# Mutating a minibinder against a hemerythrin-like protein

Our target was a hemerythrin-like domain-containing protein from Cyclobacteriaceae.

Target sequence: MGKPLKRHPAFVPVSRDHHFGLLLVWKIRQGQEKGIDPERLHNYVKYFFSTHLEPHFSLEEKVIFSFMAKNDLLRKEVEGQHKAIRKLFKKLDVLKEDELSAQLTELCLLVEAHIRFEERKLFQYLQVELQSKELEKMEEKVAAIHNPITEEWEDKFWIK

Starting binder: MLSLEERLDRFEEIIREIAEKLKHEGLNLPLEQVSDIRNADISDEEKHENLDQLIEEMLDFYSIIAKHHEIPPEEARRVKERIRRVLRGEG

No experiment stood behind the structures or binding outcomes here; all were predictions.

## H69M

We began in the binder's third helix with H69M, where histidine rested against target W26. Binding-wise, this candidate was predicted to be improved.

Methionine kept the same partner, so its flexible, nonpolar side chain probably just fitted the tryptophan ring better. This became the current lead, and H69M was carried forward.

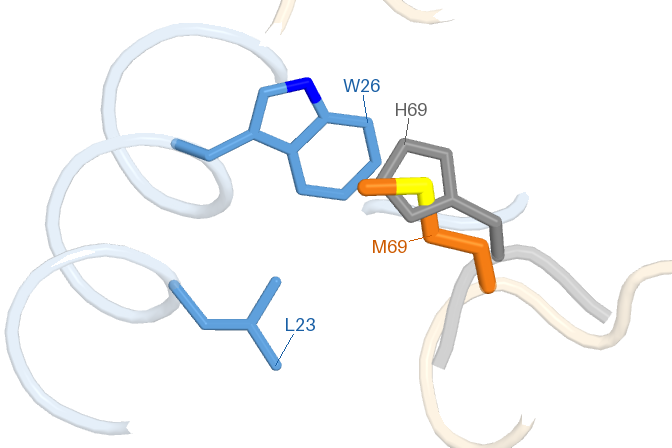
H69M beside target L23 and W26, with the old side chain gray, the new one orange and target residues blue. These views use one predicted model apiece and draw its polar contacts as dashes; only those that persist from model to model count as bonds in the text.

## E49K

E49K reversed the charge of a third-helix glutamate that had no steady target contact. It left us with a much weaker predicted binder.

The lysine grazed target K6, suggesting charge repulsion. Farther away, binder H24 lost its packing against target L22 and L23. We kept the current lead.

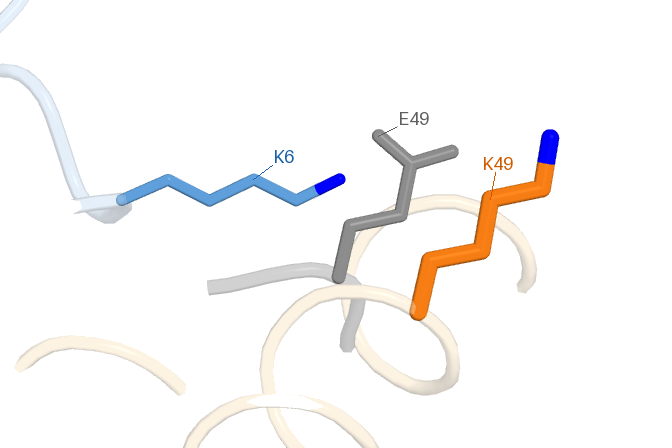
E49K beside target K6.

## E32S, D36E, E57P and F61W

In the binder's second helix, E32 formed salt bridges with target R116 and R120, and D36 with R120. In the third, E57 brushed target R7 and H19, while F61 lay against target H19 and L22. With these mutations, affinity was expected to fall sharply.

The binder shifted, and those salt bridges disappeared. W61 retained H19, while P57 had no steady partner. Lost charge pairing or a helix-disrupting proline could have been responsible. Nothing was kept.

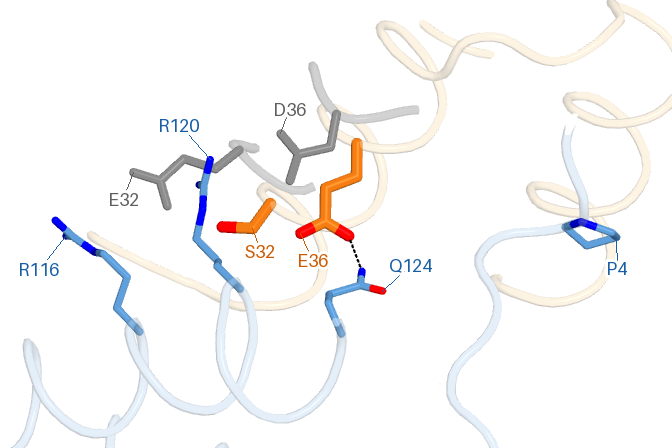
D36E and E32S with target P4, R116, R120 and Q124.

## D36L

D36L changed only the binder aspartate that paired with target R120. With this mutation, predicted affinity decreased.

Leucine merely skimmed target L5, and binder E32 also lost its bridge to target R116. A nonpolar group apparently could not replace a carboxylate beside these arginines, so D36 stayed.

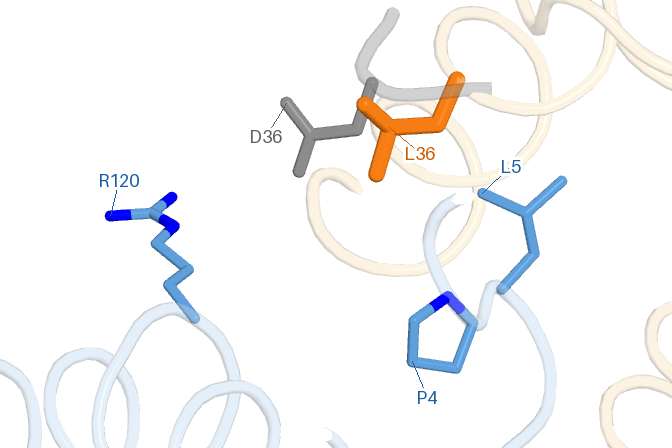
D36L with target P4, L5 and R120.

## E25M, A40K, E57Y and H68F

The binder's second-helix E25 paired with target R29, close to the like-charged E112. Its loop residue A40 had no steady partner, and E57 only glancing ones. Its third-helix H68 touched target L23, K27 and E151, with a hydrogen bond to K27 and a backbone one to W158. For binding, these mutations made the candidate far inferior to the current lead in the prediction.

The binder could not be placed reliably, leaving no contacts to explain the result. We set it aside.

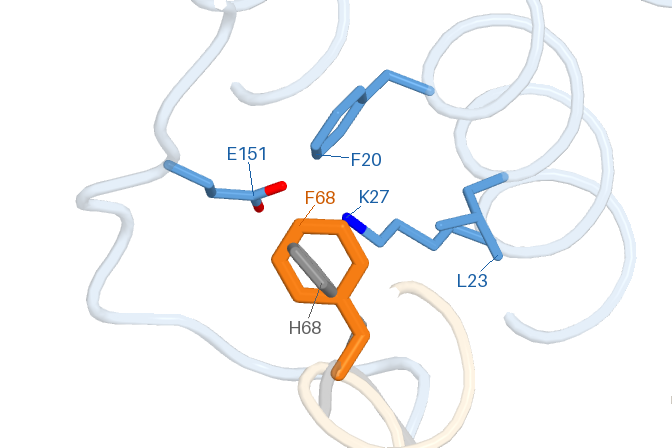
H68F with target F20, L23, K27 and E151.

## E25Q, E32W, Q53K and H68S

This candidate replaced the binder's arginine-pairing E25 and E32, its K27-bonded H68, and third-helix Q53, which lay against target K6 and R7 and bonded to the R7 backbone. Binding-wise, it was modelled as severely impaired.

In a shifted pose, Q25 hydrogen-bonded to target R29 and W32 leaned on R116 and R120, without salt bridges. K53 only grazed target K6, and S68 kept just the backbone bond. Removing acids and adding a base plausibly suited this positive surface poorly. The current lead stood.

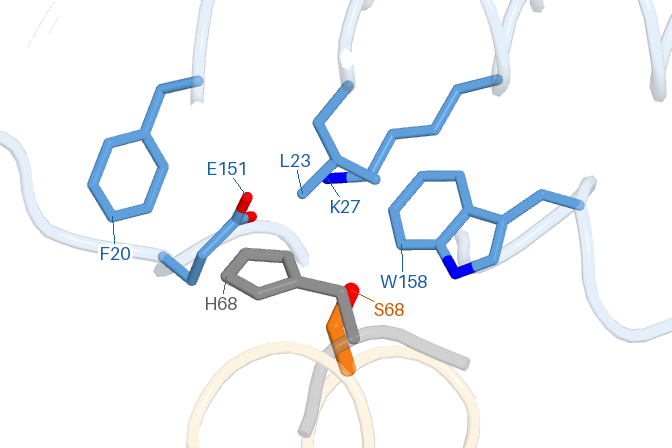
H68S with target F20, L23, K27, E151 and W158.

## H68Q

H68Q alone replaced the histidine nestled among target L23, K27 and E151. It left an about equally good predicted binder.

Glutamine preserved the hydrogen bonds and the packing against L23 and E151, suggesting that the ring was dispensable. Binder F61 lost contact with target L22 at no evident cost. We retained histidine.

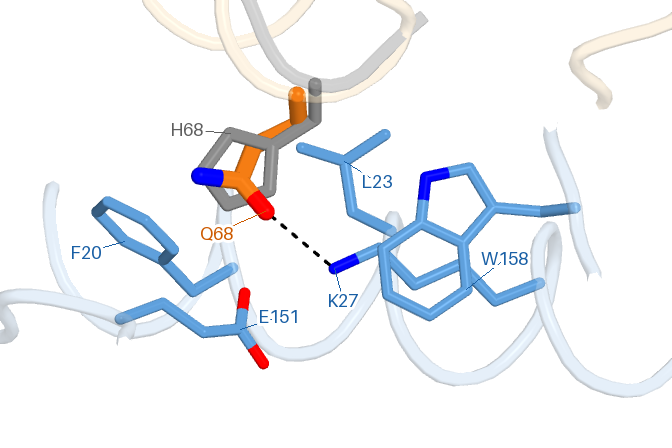
H68Q with target F20, L23, K27, E151 and W158.

## L22N, G26D, F61L and H68N

The binder's own L22, in its first helix, made a backbone hydrogen bond to target W26, and second-helix G26 brushed target L22 and E112. Binder F61 touched target H19 and L22, while H68 held its site around K27. Carrying these mutations, the binder was expected to lose affinity.

N22 kept the backbone bond, L61 kept only H19, and N68 kept its hydrogen bonds but lost E151. D26 pressed against target L22 while bringing negative charge near E112, one possible liability among several. The candidate was dropped.

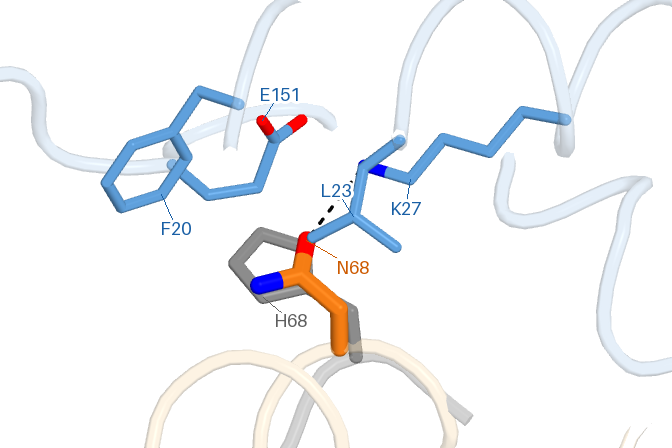
H68N with target F20, L23, K27 and E151.

## N50Y, F61L, M69F and E70I

Along the binder's third helix, N50 lay against target L5 and K6 and bonded to the K6 backbone, F61 met H19 and L22, and M69 met W26. Its loop residue E70 paired with target K156 and touched I159. With these mutations, computed affinity decreased greatly.

Y50 switched to target P4, L61 kept only H19, and F69 stayed on W26. I70 retained I159 but lost the salt bridge. That loss or tyrosine's bulk may have mattered, though neither was tested alone. We kept none.

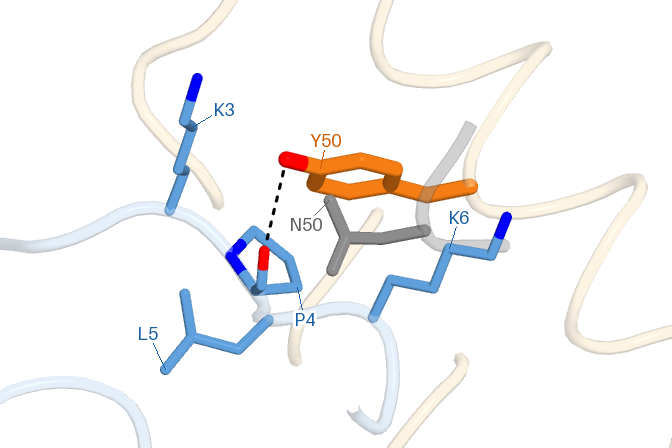
N50Y with target K3, P4, L5 and K6.

## A40S, D41E, D60N and F61Y

Binder loop residues A40 and D41 had no steady partners. Third-helix D60 formed a salt bridge with target R16, and F61 rested on target H19 and L22. In predicted binding, these mutations made the candidate far inferior to the current lead.

The loop gained little, Y61 held only H19, and N60 scarcely reached R16. Neutralizing the aspartate may have hurt, even though binder E57 took up a bridge to R16. Binder H24 also lost packing. The current lead remained.

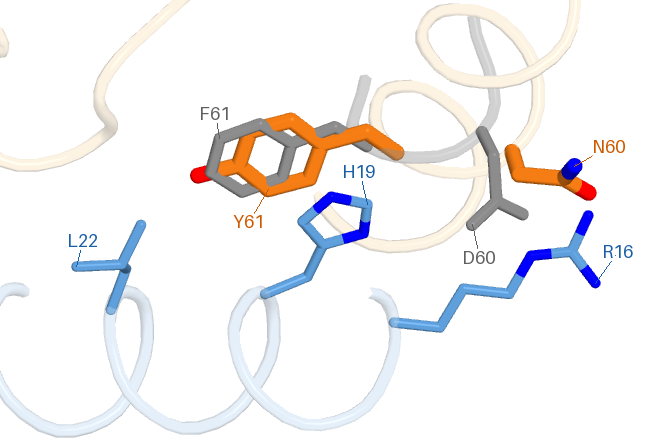
F61Y and D60N with target R16, H19 and L22.

## K23D, H24F, L29M and F61H

In a binder loop, K23 made a backbone hydrogen bond to target W26, and H24 touched target L22, L23 and W26. Second-helix L29 lay against target E119 and R120, and F61 against H19 and L22. Binding-wise, the candidate was predicted to be improved.

D23 kept the backbone bond, although it sat near the like-charged target E33. F24 covered the same nonpolar patch, which plausibly preferred phenylalanine. M29 additionally reached target R116, and H61 hydrogen-bonded to H19 while giving up L22. No single mutation could claim the credit; all four went forward in what was now the current lead.

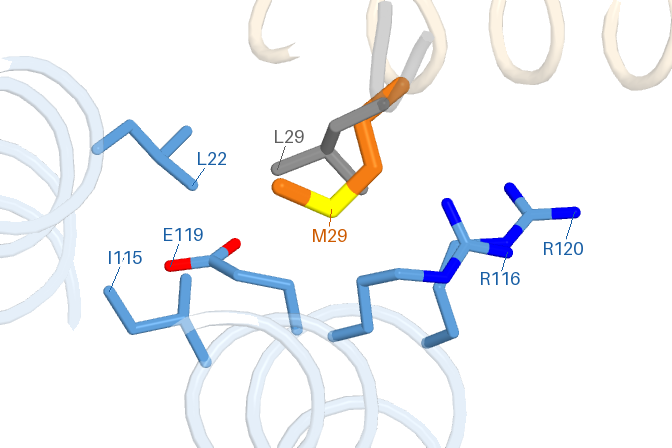
L29M with target L22, I115, R116, E119 and R120.

## A40K

A40K lengthened a loop residue that now brushed target L5. It left the binder about equally good in the prediction.

Lysine lay against target G2 and L5 and hydrogen-bonded to the K3 backbone. Perhaps this end of the target was too mobile for extra contacts to pay. Alanine stayed.

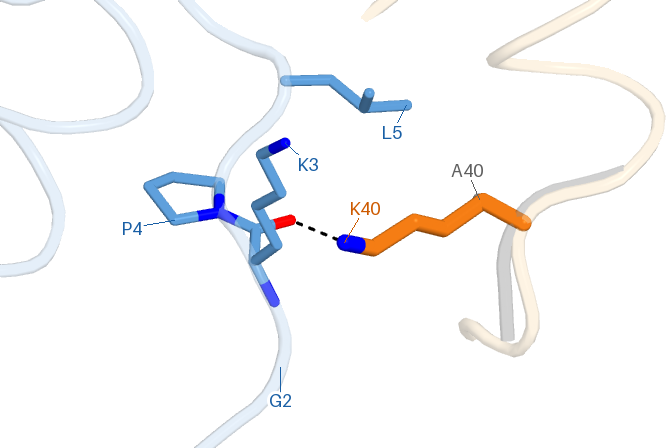
A40K with target G2, K3, P4 and L5.

## F24W, Q33E, I64W and M69I

Binder F24 covered target L22, L23 and W26, and second-helix Q33 grazed R120. In the third helix, I64 touched target H19 and F20, and M69 touched W26. With these mutations aboard, affinity was expected to fall.

W24 kept its partners, binder E33 paired with target R7, and I69 added W158. However, W64 lost H19, and binder E25 lost its bridge to R29. The bulky tryptophans may have disturbed the fit. We kept the current lead.

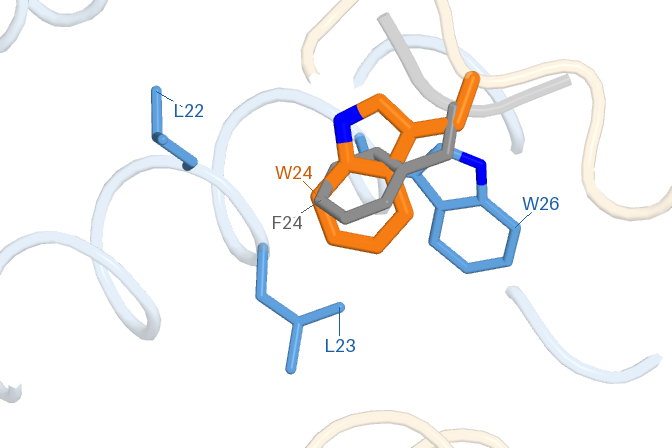
F24W with target L22, L23 and W26.

## F24M, E25D, E32L and H68R

Here we had binder F24 on the target's W26 patch, E25 paired with R29, E32 paired with R116 and R120, and H68 among target F20, L23, K27 and E151. On mutating all four, modelled affinity decreased steeply.

No trustworthy bound arrangement emerged, so contacts could not tell us why. The candidate was discarded.

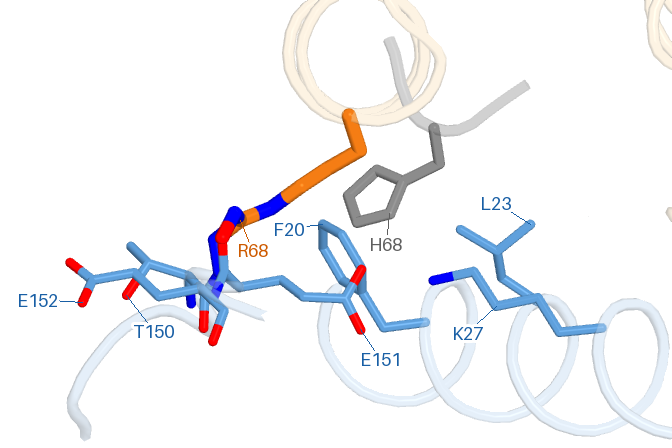
H68R with target F20, L23, K27 and E151.

## N50L

N50L replaced the asparagine that touched target L5 and K6 and bonded to the K6 backbone. In predicted binding, it put the candidate roughly on par with the current lead.

Leucine rested against target P4, L5 and K6, so added packing possibly offset the lost hydrogen bond. It was not adopted.

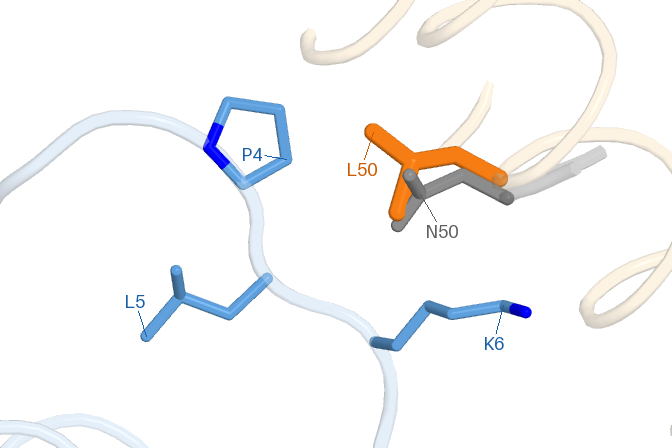
N50L with target P4, L5 and K6.

## K23D, H24F, L29M, F61H and H69M together

The best design overall carried these five mutations and was predicted to bind better than the start, with a confidently modelled interface.

Final binder: MLSLEERLDRFEEIIREIAEKLDFEGLNMPLEQVSDIRNADISDEEKHENLDQLIEEMLDHYSIIAKHMEIPPEEARRVKERIRRVLRGEG

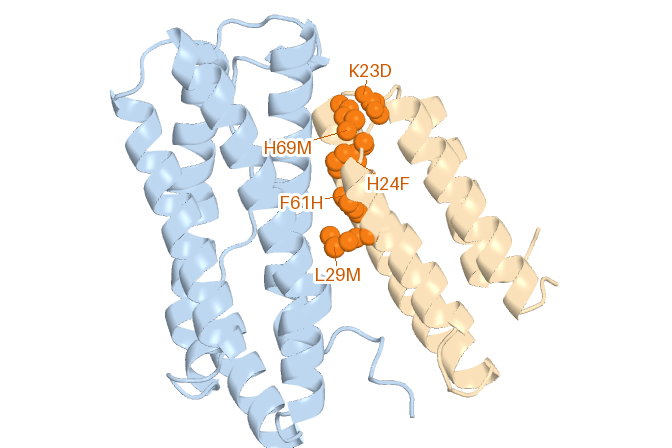
The final complex, with the target pale blue, the binder pale orange and side chains that differ from the start as orange spheres.

So what did this target want? The predictions favored nonpolar side chains around target W26: methionine at binder position 69, the only gain isolated, and phenylalanine at 24. That phenylalanine arrived with D23, with M29 along target R116, E119 and R120, and with H61 bonding to target H19. Binder I64 covered target H19 and F20.

They also favored acids facing the target's basic residues: binder E25 with R29, E32 with R116 and R120, D36 with R120, E49 with K6 in the final model, D60 with R16, and E70 with K156. Single mutations supported this only at 36 and 49. Binder position 68 accepted histidine or glutamine bonding to target K27, and position 50 accepted asparagine or leucine.

The predictions argued against removing or reversing those acids and, more tentatively, against a mid-helix proline, interface tryptophans or shorter side chains at 68. On balance, they favored snug nonpolar packing with the surrounding salt bridges left intact.